The target is an EfeO-type cupredoxin-like domain-containing protein from Pseudomonadota.

Target sequence: MRTALPLATALALVASPALATTIEVTIDKLVFSPASVQAKVGDTIEWTNKDVFAHTATVKGGWDVTIQPKSKGKVTLKAAGAVDYFCRFHPNMKGHLEVSP

Starting minibinder sequence: SLEALAAGVEAGLKKLEAVEEEKFSEQEQHMVAQTKAGLREGLEEYERFRRRGSKDEEEKAREERDARNRIMQIAALLAELAANQ

The predicted pose of the binder on its target:
């Protein structure tokens, strides 16, 4: 008989609810830092703008957050997927989110 | 008015185009170049909005907010460049 069962205790997998978090992104000198972020549905992205310029974090066809100088802006993530966002005032200011379920 | 705000953005773009960028750091040159590129895109968007004849008040309000932010951005950038000379 090739069915040897090791001393494996059945692990009870208790699914814990995922806790939503706030993920910090800094805007400084026209750069989102970190430029790429991993997040989950329900998380909040909070941008802290250290520049004297207004910026946006904008998804085409999606959310659009204006972040005034020296201020904060935020969005709560509602959909899974890869998300590219950009500033409408500075074409090369880009960020990326990988949003898991 | 949106027309007056757009004229202000255009005037600010002309001021930034007159900046002797080679006098400034590489970081400052990047900020000027990106700001000018964004202003050009914003003016193109305004012209498309105007030519459509849109009556969408929400779109108009966004165009106005963006233009105000662009004008303030031009002023802040010019002040920062002057302070670094």
């Amino acid at each position: 008989m090739r069915t040897a069962l090791p001393l494996a205790t059945a692990l009870a997998l208790v699914a814990s609810p995922a806790l939503a978090t706030t993920i910090e992104v800094t805007i400084d000198k026209l750069v989102f830092s970190p430029a790429s972020v991993q997040a989950k549905v329900g998380d909040t992205i909070e941008w802290t703008n250290k520049d004297v310029f207004a910026h946006t974090a904008t998804v085409k066809g999606g959310w659009d957050v204006t972040i005034q100088p020296k201020s904060k802006g935020k969005v709560t993530l509602k959909a899974a997927g890869a998300v590219d966002y950009f500033c409408r005032f500075h074409p090369n200011m880009k960020g990326h989110l990988e949003v898991s379920p | 008015s949106l027309e007056a705000l757009a004229a202000g953005v255009e005037a600010g773009l002309k001021k930034l185009e007159a900046v002797e960028e080679e006098k400034f750091s590489e970081q400052e040159q990047h900020m000027v170049a990106q700001t000018k590129a964004g202003l050009r895109e914003g003016l193109e968007e305004y012209e498309r909005f105007r030519r459509r004849g849109s009556k969408d008040e929400e779109e108009k309000a966004r165009e106005e907010r963006d233009a105000r932010n662009r004008i303030m951005q031009i002023a802040a950038l010019l002040a920062e460049l002057a302070a670094n000379q």

All structures and binding effects described here come from computation rather than measurement.

## Candidate 1: H30A

The binder's His30, on helix 2, only grazed the target's Leu30. The H30A variant was predicted to bind about as well as the start, which remained the working design. Alanine made no stable contact, suggesting that the histidine ring had contributed little.

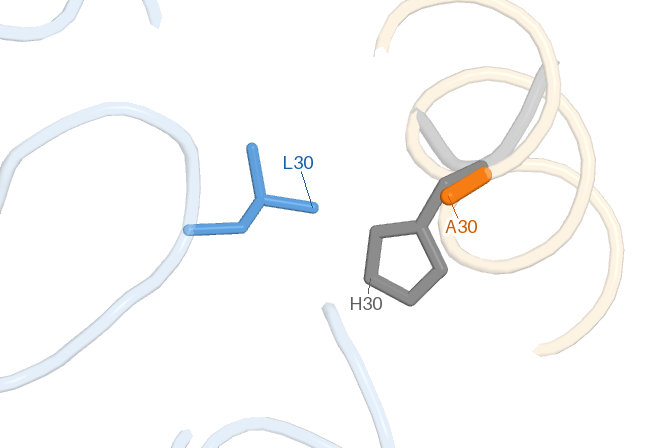
H30A beside target Leu30, with the old side chain gray, the new one orange and target residues blue. Dashes in these pictures mark polar contacts in a single prediction; the discussion ignores those that don't recur across predictions.

## Candidate 2: L77K

Leu77, on binder helix 3, rested against the target's Phe53. In the prediction, the L77K form performed far worse than the working design and was dropped. No reliable bound arrangement emerged, plausibly because a charged amine is costly to bury against an aromatic patch.

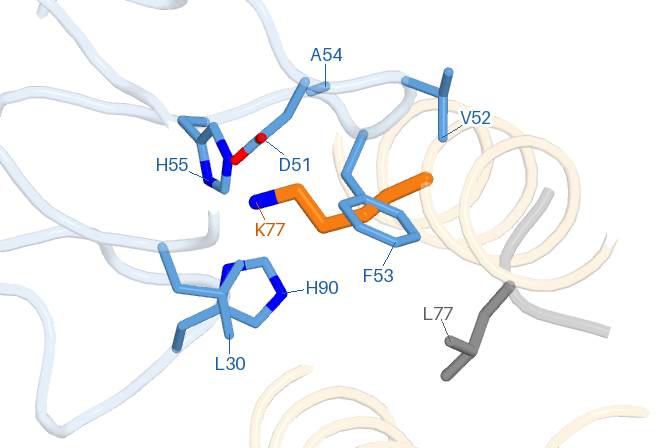
L77K overlaid on the working design's pose, near target Val52, Phe53 and Ala54.

## Candidate 3: E41M

Glu41, on helix 2, touched the target's Pro91. With E41M in the sequence, computed affinity was essentially unchanged, so glutamate stayed. Methionine met the same proline, which binder Gln34 now touched too. This contact apparently did not depend on a charge.

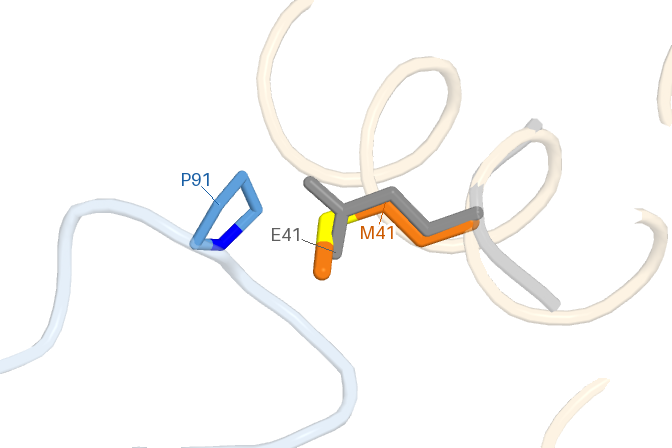
E41M next to target Pro91.

## Candidate 4: D66Y

Asp66, on helix 3, formed a salt bridge with the target's Arg88 and leaned on its Phe89. The D66Y variant was predicted to bind worse and was set aside. Tyrosine touched both residues and hydrogen-bonded to target Asp64, but these contacts seemingly did not repay the lost charge pair.

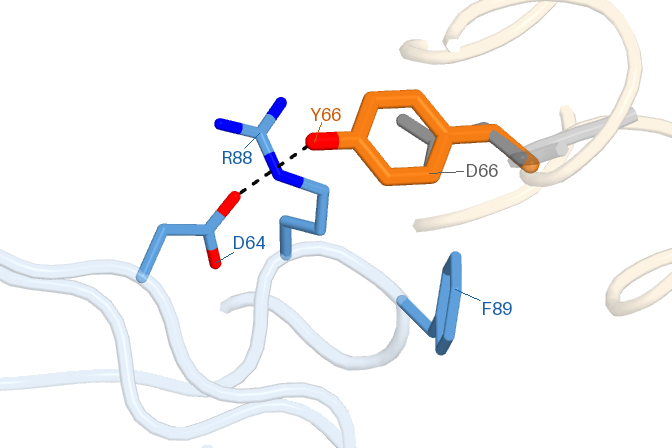
D66Y with target Asp64, Arg88 and Phe89.

## Candidate 5: Q34F

Gln34, on helix 2, lay against the target's Leu30, His90 and Asn92, hydrogen-bonding to the Asn92 backbone. The modelled Q34F form performed worse than the working design and was not kept.

Phenylalanine lost the hydrogen bond and the His90 contact. Binder Ala37 also left target Pro91, and binder Asn69 lost its hydrogen bond to target Gln68, so the rigid ring may have shifted the whole interface.

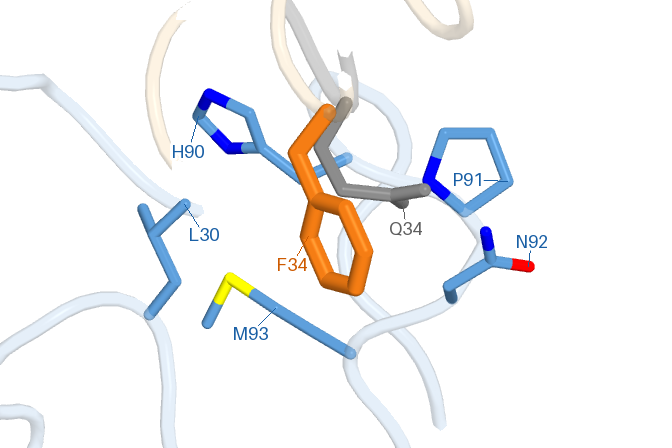
Q34F among target Leu30, His90, Pro91 and Asn92.

## Candidate 6: Q73R

Gln73, on helix 3, touched the target's Phe53 and hydrogen-bonded to its His90. Once Q73R was in place, predicted affinity fell sharply, and the edit was discarded. The binder could not be placed with confidence. Arginine was probably too long, or too hard to bury, for this site.

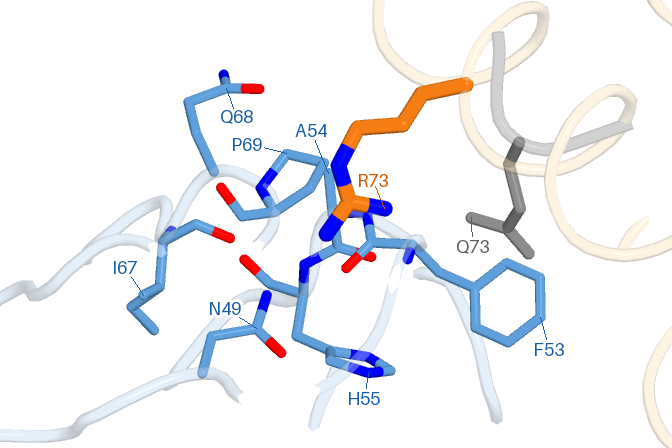
Q73R overlaid on the working design's pose, near target Phe53, Ala54 and Gln68.

## Candidate 7: G38V

Gly38, on helix 2, just brushed the target's Phe89 and Pro91. The G38V variant was predicted to bind far worse, so glycine stayed. The calculation gave no dependable complex. Having no side chain, glycine likely allowed a close approach that branched valine blocked.

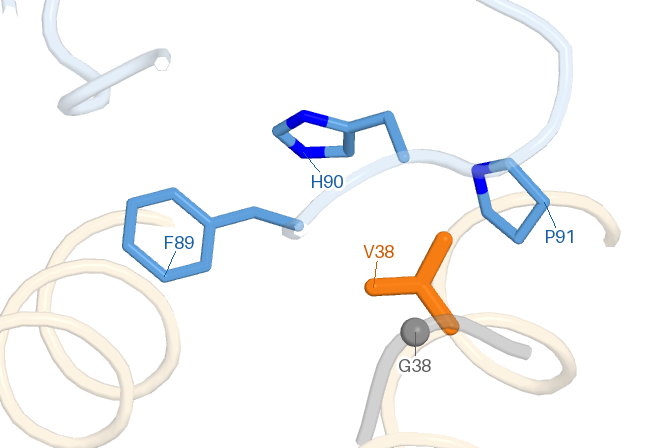
G38V overlaid on the working design's pose, facing target Phe89, His90 and Pro91.

## Candidate 8: Q27L

Gln27, on helix 2, lay alongside the target's Lys29. The Q27L form outperformed the working design in the prediction and took its place. Leucine touched the same lysine. Because lysine has a long hydrocarbon stem beneath its charged tip, a nonpolar neighbour may have suited it better than an amide.

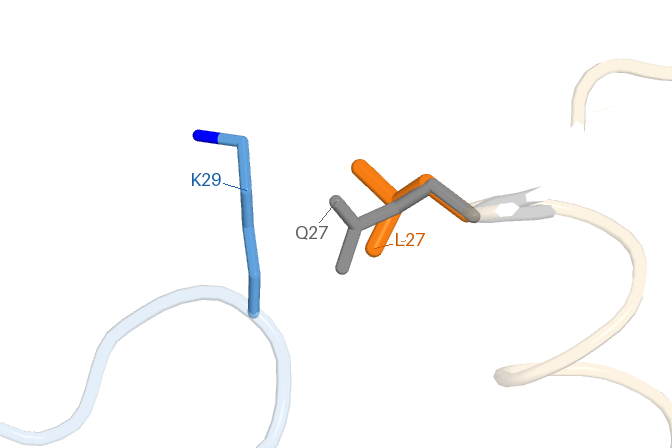
Q27L alongside target Lys29.

## Candidate 9: E80L

Glu80, on helix 3, sat against the target's Val52. With E80L added, computed affinity rose, and the edit joined Q27L in the working design.

Leucine only skimmed target Val52 and Phe53. Elsewhere, binder Met31 reached target Lys29, binder Thr35 hydrogen-bonded to target His90, and binder Arg70 came near the similarly charged target Arg88. The gain may reflect removing a charge from a hydrophobic patch, or a subtle reseating of the binder.

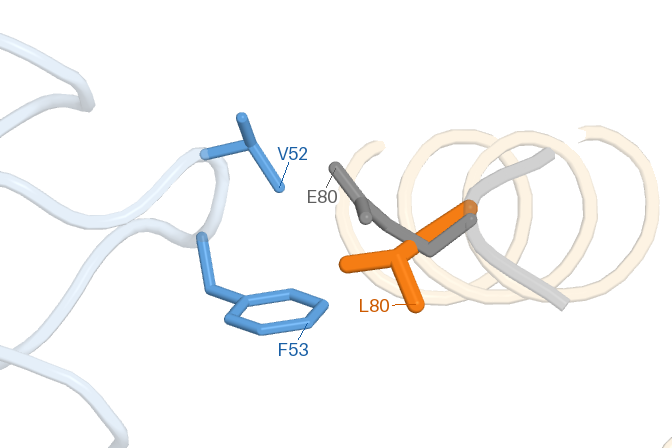
E80L near target Val52 and Phe53.

## Candidate 10: T35F

Thr35, on helix 2, now held a hydrogen bond to the target's His90. The T35F variant was predicted to bind worse and was dropped.

The ring touched target Leu30, Phe53 and His90 but could not replace that bond. Binder Met31 also parted from target Lys29, Asn69 lost its bond to target Gln68, and Arg70 moved away from target Arg88. Added bulk apparently disturbed more than it contributed.

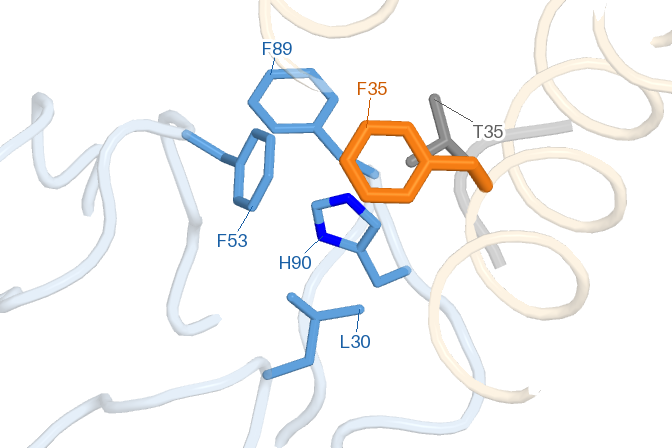
T35F among target Leu30, Phe53, Phe89 and His90.

## Candidate 11: Q34S

Binder Gln34 still touched the target's Leu30, His90 and Asn92, with its backbone hydrogen bond intact. The modelled Q34S form performed on a par with the working design, which kept glutamine. Serine touched only His90, and binder Ala37 left target Pro91. Since that bond proved dispensable here, bulk became the likelier explanation for the Q34F result.

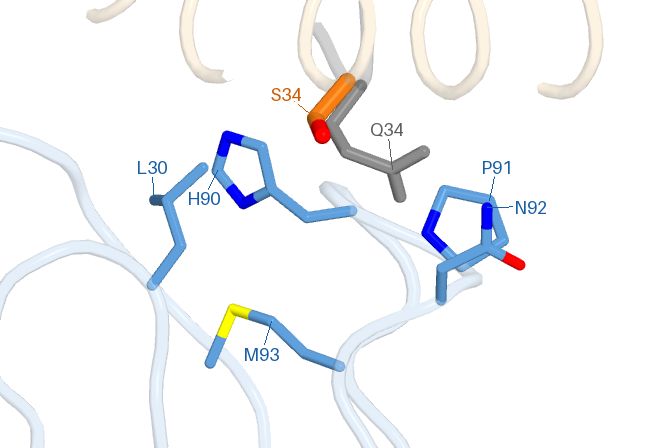
Q34S with target Leu30, His90, Pro91 and Asn92.

## Candidate 12: L77F

Binder Leu77 still rested on the target's Phe53. Once L77F was introduced, predicted affinity was much lower, so leucine stayed. Phenylalanine also met Phe53, but binder Asn69 lost its bond to target Gln68, and binder Arg70 drew away from target Arg88. Taken with L77K, this suggested that the site needed leucine's size and shape as well as its hydrophobicity.

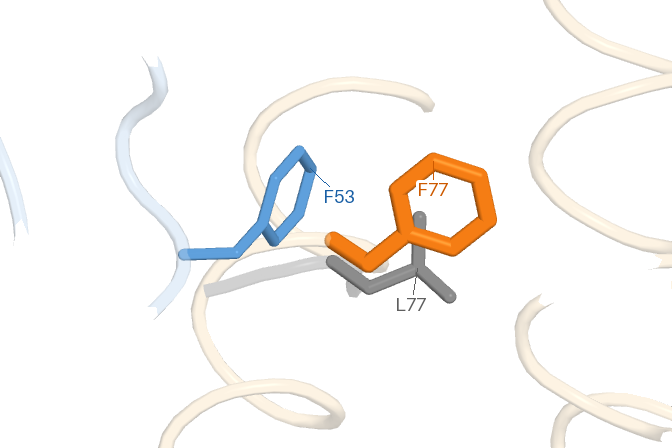
L77F against target Phe53.

## Candidate 13: Q73N

In the working design, binder Gln73 touched the target's Phe53 and Phe89 and hydrogen-bonded to its His90 and Ala54 backbone. The Q73N variant was predicted to bind better, and the edit was carried forward.

Asparagine kept the backbone bond and nestled against Phe53 and Ala54, giving up Phe89 and His90. Binder Met31 lost touch with target Lys29. A shorter amide may have reached the backbone with less strain, consistent with the poor showing of the longer arginine.

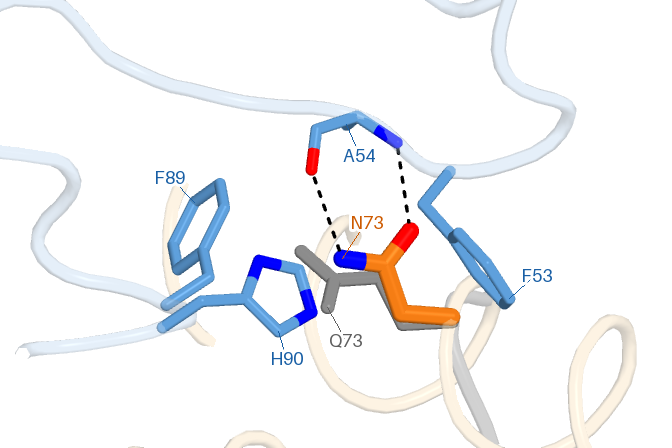
Q73N among target Phe53, Ala54, Phe89 and His90.

## Candidate 14: G38E

Binder Gly38 lay just within reach of the target's Arg88, Phe89 and Pro91. In the prediction, the G38E form performed worse than the working design and was set aside.

Glutamate pressed on Phe89 and Pro91 without forming a salt bridge to Arg88. Binder Gln34, Thr35 and Ala37 lost their links to target Leu30, His90 and Pro91, respectively. As with valine, a side chain here probably pushed helix 2 away.

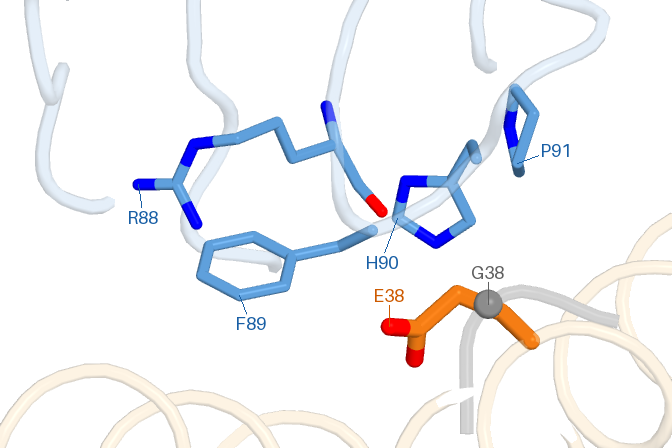
G38E facing target Arg88, Phe89, His90 and Pro91.

## Candidate 15: D66W

Binder Asp66 still paired with the target's Arg88 and touched its Phe89. With D66W in the sequence, computed affinity was about the same, and aspartate was retained.

Tryptophan lay against both residues. Binder Glu45 took over the salt bridge to Arg88, while binder Arg62 no longer sat close to that positive charge. This compensation, not seen with tyrosine in an earlier background, may explain why the two aromatic edits fared differently.

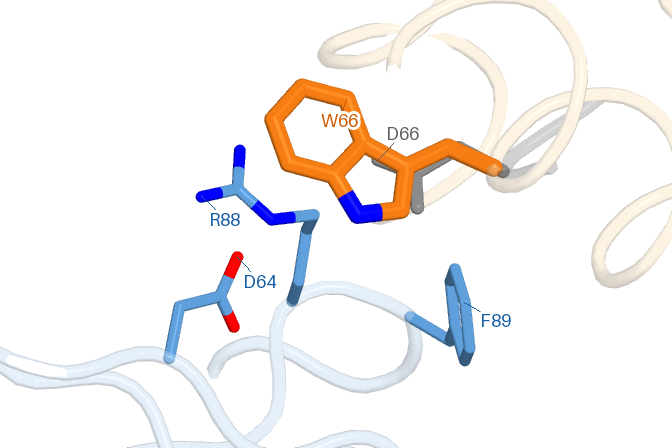
D66W with target Asp64, Arg88 and Phe89.

## Candidate 16: L27F

Binder Leu27 lay along the target's Lys29. The L27F variant was predicted to bind about as well, so leucine stayed. Phenylalanine kept the lysine contact, though binder Thr35 lost its bond to target His90. Either nonpolar side chain seemed to serve here.

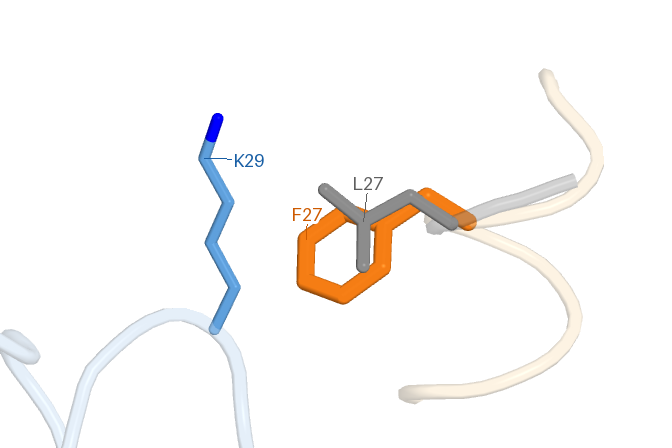
L27F alongside target Lys29.

## The final design

The best design overall carried Q27L, Q73N and E80L. It was predicted to bind far better than the start, and its interface was modelled with confidence.

Final sequence: SLEALAAGVEAGLKKLEAVEEEKFSELEQHMVAQTKAGLREGLEEYERFRRRGSKDEEEKAREERDARNRIMNIAALLALLAANQ

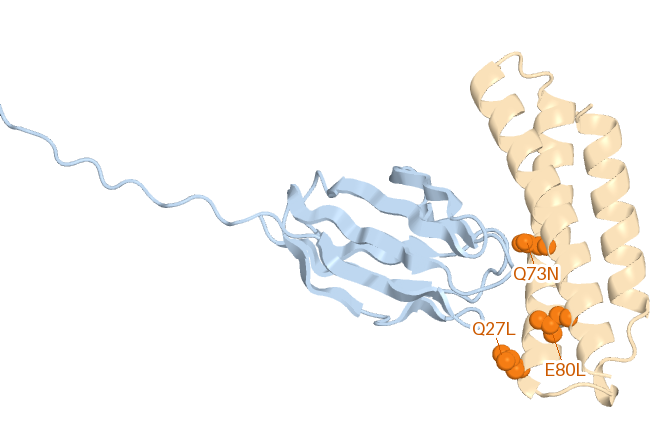
The whole final complex, with the target pale blue, the binder pale orange and side chains that differ from the start as orange spheres.

The predictions favor a binder that covers the target's Val52 and Phe53 with moderately sized nonpolar groups: Leu77 above all, supported by Met31 and Ala76, with Leu80 at the fringe. They also favor leucine or phenylalanine at binder position 27, against target Lys29.

The preferred polar residues are compact: Asn73 for the target's Ala54 backbone and Thr35 for its His90. Binder Asn69 was never edited, but its bond to target Gln68 vanished in several poorer candidates. Target Arg88 appears to want an acidic partner, supplied here by Asp66. Near target Pro91, Gly38 is favored, probably to let helix 2 sit close.

Binder positions 30 and 41 tolerated the edits tried, and position 34 tolerated shrinking. The predictions argue against phenylalanine at 34, 35 or 77, long positive side chains at 73 or 77, added bulk at 38, and removing the acid at 66 without a replacement salt bridge.